User: The target is a bacterial L-rhamnose mutarotase: MAESIRKAFVLKLKPDALEQYIHWHDNIWPELQQEIARQGIAEITLFQLDDMVFLHSRVTDAAAWTRLWNSDVHHRWGELMNPLMHYRDDGVVDSRELREIWHFTPAAAS
The starting nanobody is: QVQLVESGGGLVQAGGSLRLSCAASESILSSYGAGWFRQAPGPEREFVATILSSNGRTYYRNSVKGRFTISRDNAKNTVYLQMNNMKPEDTAVYYCAAITYIAGEPFGWRIYWGQGTQVTVSS

A model of the two together, with the target as the first chain:
């Protein structure tokens, strides 16, 4: 199996934005799915607690997310996402990259 | 320098209509996502409506869907919010917003706000 890198983020949503956020992901565009794969993002899982969404992903290299965010299709997707977000006082989206501090994979039993 | 200026607020009776306008100082509303937010007494501005720069599709908060219509006039660099069948709970300061992308931040969205215009709906 190929080794992969993990990247994780936390995003804060505005009050009452979660239902719409889930709806858009349940109806994700095929073009965006293709771009996610093309940029080397092999797996994305979203977890929610209160107003926070925690994103965990497996990626082929450390720049995969930066390439996706700069893509044309992700800019268009962002127009659906950006009104759902909480923004800091400086106007920048209230999001942060999470630092991986531990990872463990048990050996497979034979 | 991006400046957004709202107008068209005021007092209206329940069931009435108002049209808000948002003029931008630069030609940014056609290149950025544009939207309307509002703030009643309480901690945060809530989303009302957005119009996509890419394809002109519109999206609305559920409580205003069917009553409010967002539109854009690119020649005038202006975004509108037509508010019909207004209710007392629509009372708020309404803010125009433009949202852009900034490279180098996770997800990279950045919002710019207008100064706001008061809308009051009397019973």
């Amino acid at each position: 199996m190929a080794e992969s890198i993990r990247k994780a983020f936390v995003l804060k949503l505005k009050p009452d934005a979660l239902e719409q956020y889930i709806h858009w992901h349940d109806n994700i565009w095929p073009e965006l799915q293709q771009e996610i794969a093309r940029q080397g993002i092999a797996e994305i899982t979203l977890f929610q607690l209160d107003d926070m969404v925690f994103l965990h992903s497996r990626v082929t290299d450390a720049a995969a997310w930066t390439r996706l965010w700069n893509s044309d299709v992700h800019h268009r997707w962002g127009e659906l996402m950006n009104p759902l977000m909480h923004y800091r006082d400086d106007g920048v989206v209230d999001s942060r990259e999470l630092r991986e501090i531990w990872h463990f994979t048990p050996a497979a039993a034979s | 320098q991006v400046q957004l200026v709202e107008s068209g607020g005021g007092l209206v009776q329940a069931g009435g209509s108002l049209r808000l306008s948002c003029a931008a100082s630069e030609s940014i509303l056609s290149s950025y996502g544009a939207g309307w937010f509002r703030q009643a007494p309480g901690p945060e501005r809530e989303f009302v409506a957005t119009i996509l720069s890419s394809n002109g599709r519109t999206y609305y908060r559920n409580s205003v869907k069917g009553r409010f219509t967002i539109s854009r006039d690119n020649a005038k660099n202006t975004v509108y919010l037509q508010m019909n069948n207004m209710k007392p709970e629509d009372t708020a300061v309404y803010y125009c917003a433009a949202i852009t992308y900034i490279a180098g931040e996770p997800f990279g969205w950045r919002i710019y706000w207008g100064q706001g215009t008061q809308v009051t709906v009397s019973s």
Where do they meet?

Reply: The binder's CDR3 lies against target F9, L11, W69 and V93, its CDR2 meets helical E79 and L80, and its framework reaches K14 through D16. Numbering is sequential along each chain. Edited residues are the binder's, and the partners they touch are the target's. All structures and binding effects are computed estimates, untested by experiment.

User: S54 in CDR2 hydrogen-bonds to E79, and F107 in CDR3 rests on F9, L11 and W69. Real talk, is S54R+F107Y bad news for binding?

Reply: Yes, predicted binding suffers badly, with no reliable pose. Tyrosine's hydroxyl may suit that hydrophobic patch poorly, though arginine near target R76 could also hurt.

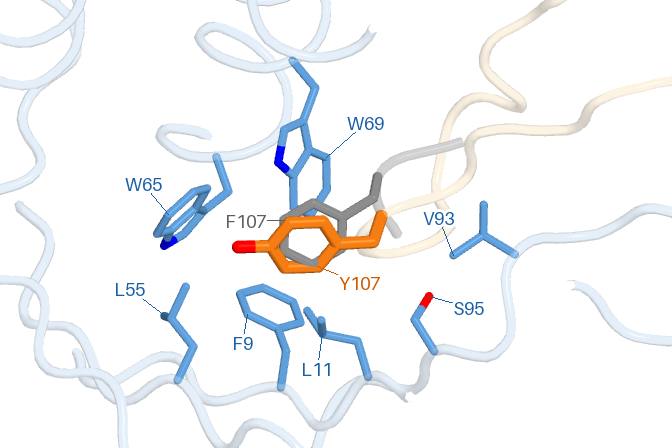
F107Y near target F9, L11 and W69, with the old side chain gray, the new orange and target residues blue. These views use one predicted model apiece and draw its polar contacts as dashes; the discussion ignores those that don't recur across predictions.

User: In CDR3, I99 touches N82 and G108 grazes V93. Does I99V+F107M+G108W improve binding, or is it a liability?

Reply: It's a major predicted liability, leaving placement uncertain. Tryptophan may crowd the loop while methionine loses the aromatic packing.

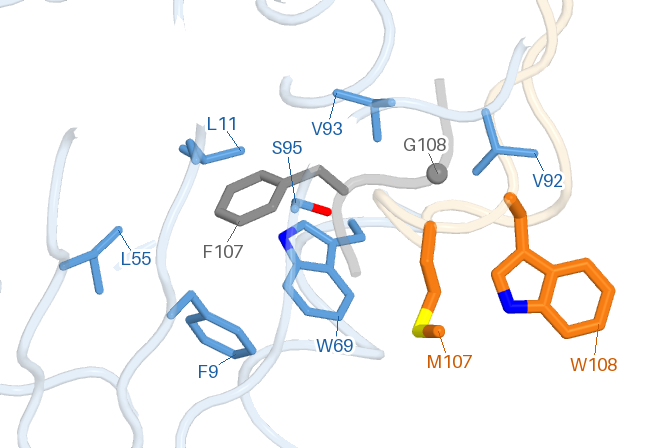
F107M+G108W overlaid on the parent's pose, near target F9, W69 and V93.

User: L52 in CDR2 contacts E79 and L80. P106 in CDR3 meets F9 and W69, its backbone bonding to S95. How would L52Y+P106Y change engagement?

Reply: Modeled engagement weakens sharply, and no convincing complex emerges. Either ring could be too bulky.

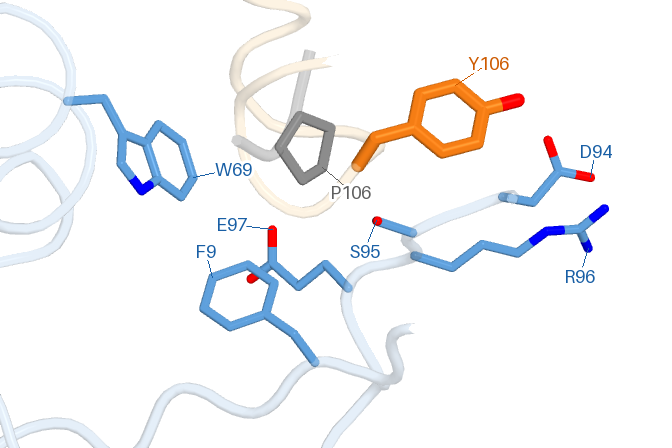
P106Y near target F9, W69 and S95.

User: Y59 in CDR2 covers W24 and L80, and E105 in CDR3 touches V92. Is S54Y+Y59H+E105D bad news?

Reply: Yes, predicted binding drops steeply, without a dependable pose. Possible costs are losing serine's bonds to E79 and putting polar histidine against hydrophobic partners.

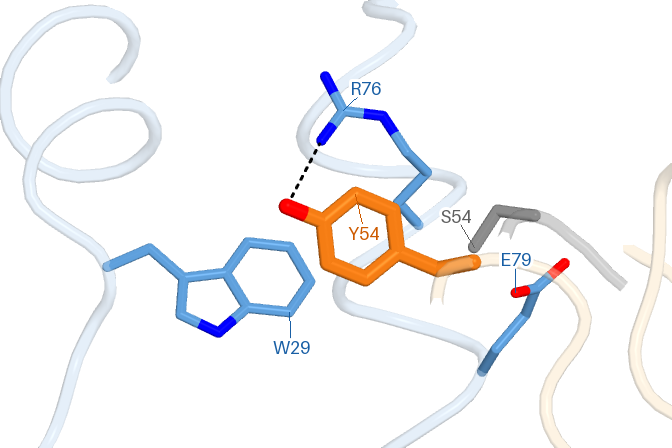
S54Y near target W29, R76 and E79.

User: In CDR3, R110 bonds to D90's backbone, while I111 lies on Y87 and pairs backbones with G91. Is R110L+I111F an improvement or a liability?

Reply: A large predicted liability, with no trustworthy pose. Leucine cannot make arginine's side-chain hydrogen bonds, and phenylalanine may disturb the pairing.

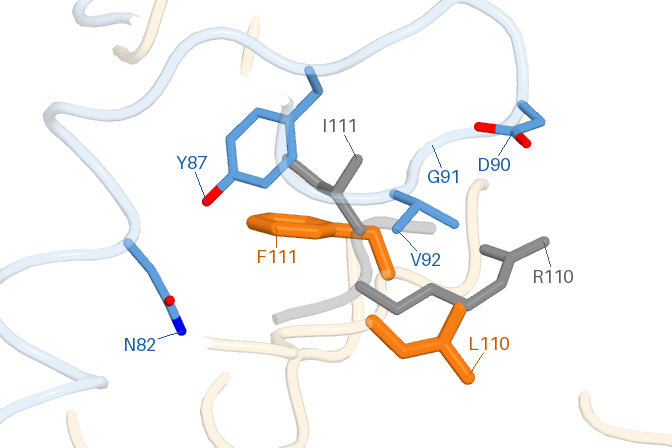
R110L+I111F near target Y87, D90 and G91.

User: How would P106A+F107L, at the pair sharing F9 and W69, change engagement?

Reply: It weakens greatly in the model, and the pose is unresolved. Smaller side chains may underfill the patch, and losing proline may loosen the loop.

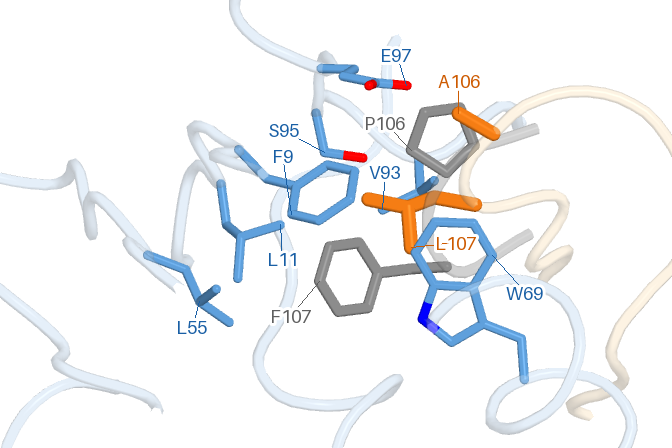
P106A+F107L near target F9, L11 and W69.

User: L52 still meets E79 and L80, and Y59 meets W24 and L80. Is L52G+Y59L bad news?

Reply: No, good news: predicted binding rises, making this the parent, the design that further edits build on. L59 keeps both hydrophobic partners, while G52 only brushes E79. Less bulk may let CDR2 settle against the helix, though neither edit is isolated.

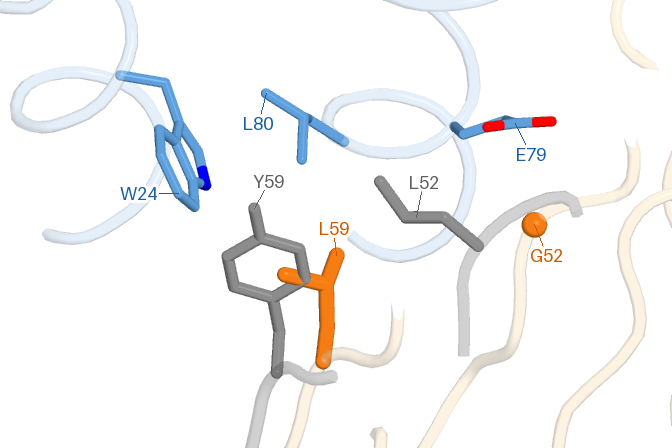
L52G+Y59L near target W24, E79 and L80.

User: R57 in CDR2 skims W29 and L80. Y101 in CDR3 lies against W69 and H75 and bonds to N70. Does R57H+Y101Q help or hurt?

Reply: It hurts predicted binding. H57 has no stable partner, and Q101 bonds to H75 and W69's backbone instead. Binder P106 loses its S95 bond and F107 leaves W69, so tyrosine may help position the loop.

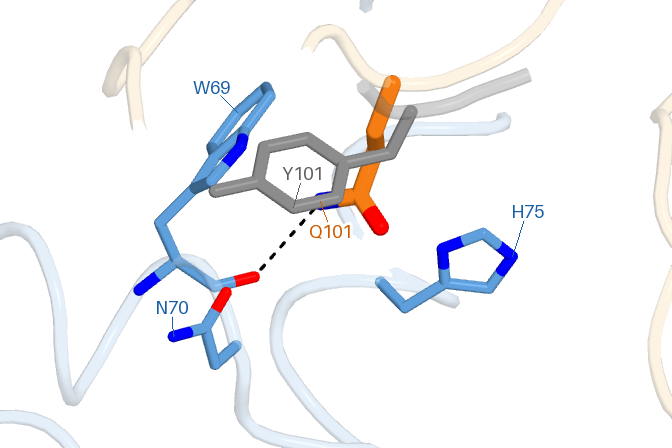
Y101Q near target W69, N70 and H75.

User: How would I99V+E105D+F107M change engagement, given the parent's contacts with N82, V92 and the F9 patch?

Reply: Expected engagement falls far, with no credible pose. Losing F107's ring is a plausible cause, but the two shortened side chains could contribute.

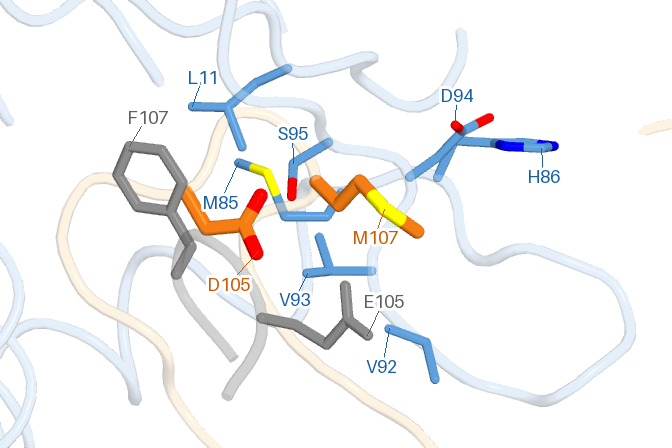
E105D+F107M overlaid on the parent's pose, near target L11, V92 and V93.

User: L59 sits on W24 and L80, and F107 on the F9 patch. Real talk, is L59I+F107P bad news?

Reply: Yes, predicted binding suffers heavily. I59 keeps only L80 and P107 only W69, while binder P106 loses F9. Both replacements seem to fit their hydrophobic partners less well.

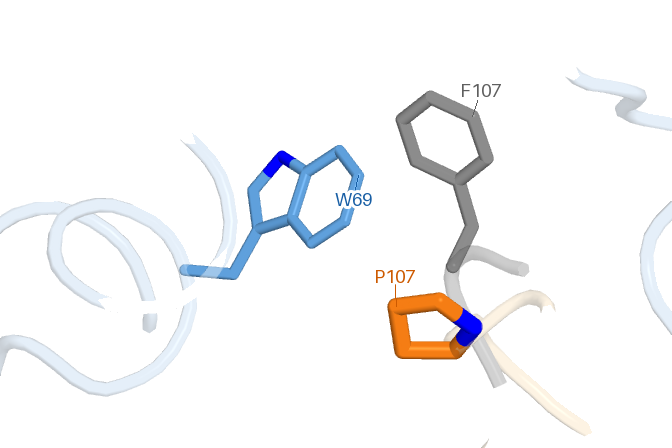
F107P near target W69, with the parent overlaid on the new pose.

User: S54 bonds to E79, P106 meets F9, W69 and S95, and G108 grazes V93. Is S54Y+P106M+G108M an improvement or a liability?

Reply: A predicted liability. Y54 trades E79 for a bond to H75, M106 retains only W69, and M108 touches V92. These new contacts apparently fail to repay the lost ones.

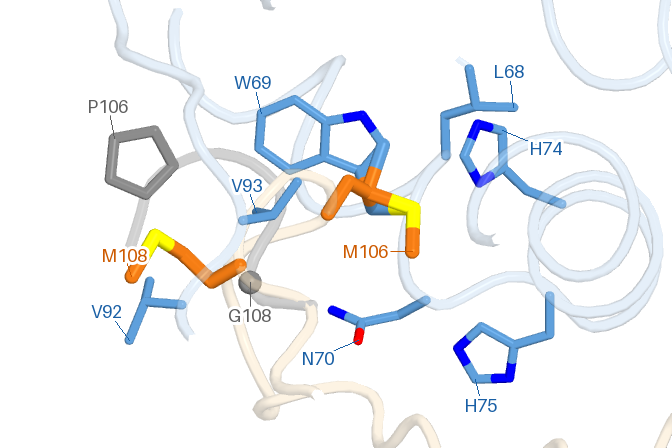
P106M+G108M near target W69 and V92, with the parent overlaid on the new pose.

User: G33 in CDR1 has no steady partner. How would G33N+S54N+G108M, again changing the residues beside E79 and V93, affect engagement?

Reply: It strengthens modeled engagement and becomes the parent. N33 hydrogen-bonds to N82 and E79's backbone, N54 has no lasting contact, and M108 lies on V93. CDR3 gains backbone bonds to W69 and N70 but loses the one to S95. N33's bonds may offset those lost with S54, though the credit can't be separated.

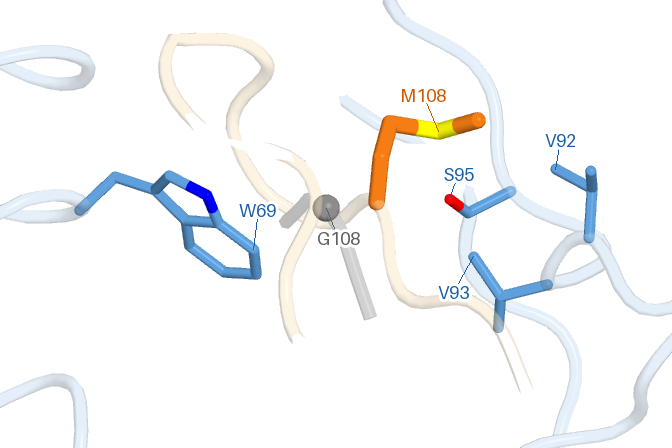
G108M near target W69, V92 and V93.

User: P106 now touches F9, W65 and W69, and I111 touches Y87 and G91. Is P106W+I111L bad news?

Reply: Yes, predicted binding is much poorer. W106 holds only W69. L111 keeps the backbone pairing but packs only against Y87. CDR3 loses its backbone bonds to W69, suggesting tryptophan displaces the loop.

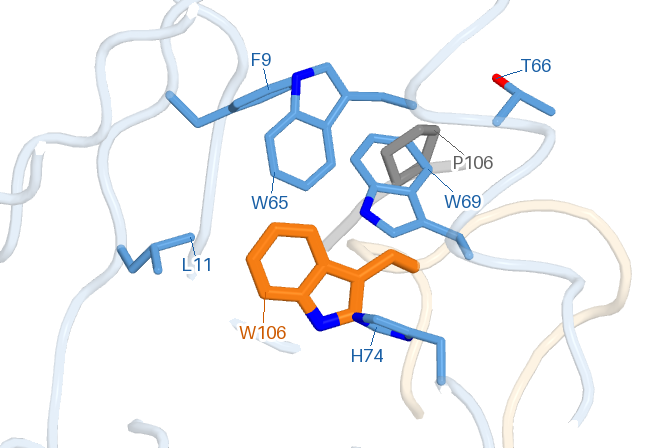
P106W near target F9, W65 and W69.

User: N55 in CDR2 has no regular partner, I99 meets N82, and I111 meets Y87 and G91. Does N55L+I99F+I111L help or hurt?

Reply: It hurts predicted binding severely. L55 of the binder reaches R76, F99 adds P83 and Y87, and L111 keeps its partners. Yet binder F37 loses K14 and P83, and S53 loses a bond to E79. The added bulk may shift the whole nanobody.

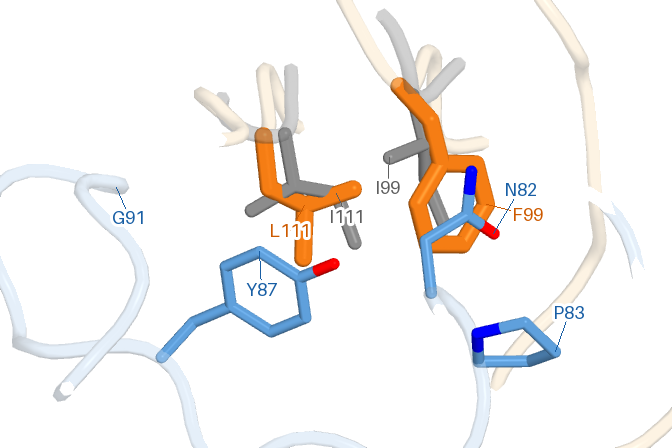
I99F+I111L near target N82, P83 and Y87.

User: In CDR3, G104's backbone bonds to N70, and F107 contacts F9, L11, L55 and W65. How would G104A+F107A change engagement?

Reply: Computed engagement weakens drastically. Both alanines merely skim the target, and binder E105 ends up near like-charged target E97. Removing the ring probably leaves the hydrophobic patch unfilled.

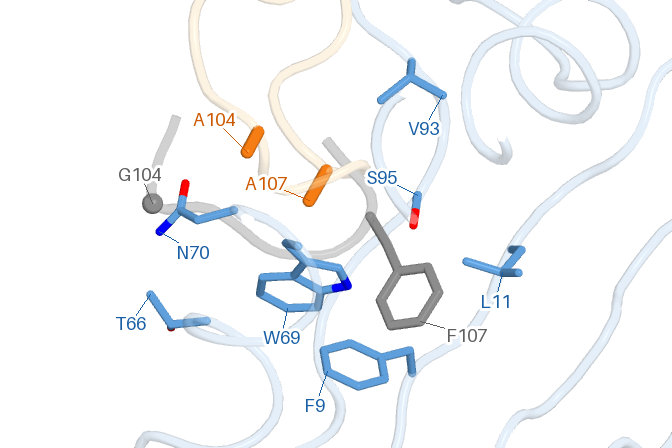
G104A+F107A near target F9, L11 and N70.

User: Is G104E+F107A+I111F bad news for those same contacts, plus Y87 and G91?

Reply: Yes, predicted binding plunges, with no settled pose. The ring at 107 is again missing, and the other edits may strain the loop further.

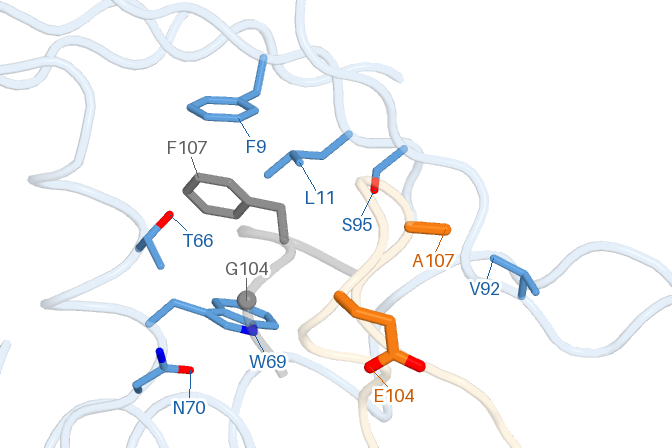
G104E+F107A overlaid on the parent's pose, near target F9, L11 and N70.

User: A34 in CDR1 has no steady target contact, and M108 lies on V93. Is A34M+M108G an improvement or a liability?

Reply: It improves predicted binding and is kept. M34 also stays off the target, so any effect is probably indirect. With G108 just grazing V93, binder Y101 regains its N70 bond and P106 its S95 bond, replacing the backbone bonds to W69 and N70. Glycine may let the loop resume its earlier fit.

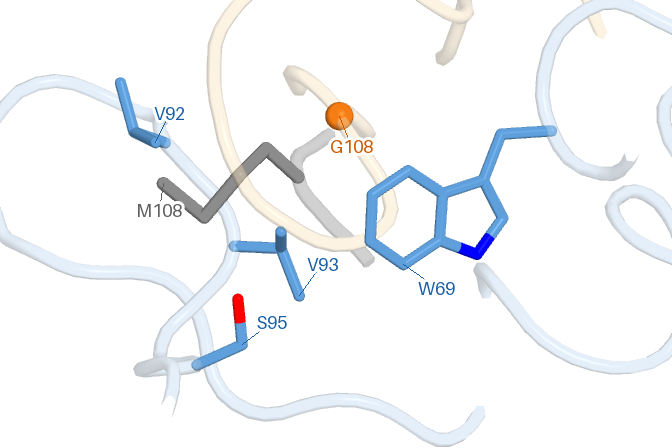
M108G near target W69, V93 and S95.

User: Which design comes out best?

Reply: That last one, carrying G33N+A34M+L52G+S54N+Y59L, is predicted to bind far better than the start, with a confidently modeled interface: QVQLVESGGGLVQAGGSLRLSCAASESILSSYNMGWFRQAPGPEREFVATIGSNNGRTLYRNSVKGRFTISRDNAKNTVYLQMNNMKPEDTAVYYCAAITYIAGEPFGWRIYWGQGTQVTVSS

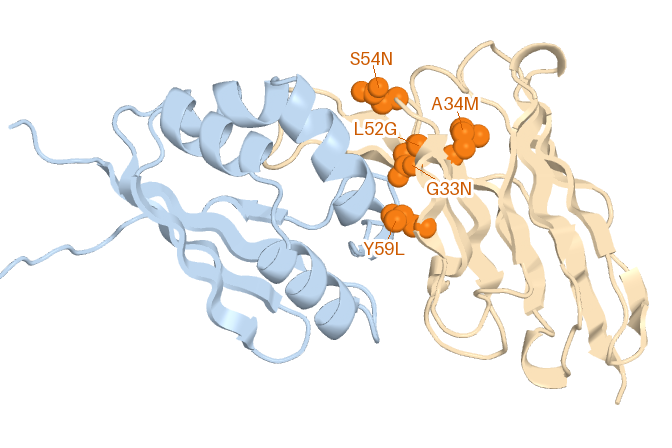
The final complex, target pale blue and binder pale orange, with side chains differing from the start as orange spheres.

User: So what does this target want?

Reply: The predictions favor the original CDR3: compact P106 and aromatic F107 on the hydrophobic patch around target F9 and W69, Y101 bonding to target N70, and flexible G108. Binder W109, never edited, packs widely and pairs backbones with target V93, as I111 does with G91.

They also favor small polar side chains, N33 and S53, bonding to target E79, with glycine at 52 and leucine at 59, the latter against target W24 and L80. Framework R61 keeps its salt bridge to target D16.

They disfavor replacing P106, F107 or I111, and adding large side chains at 54 or 99. Every trial combines edits, so these preferences at single positions remain inferences.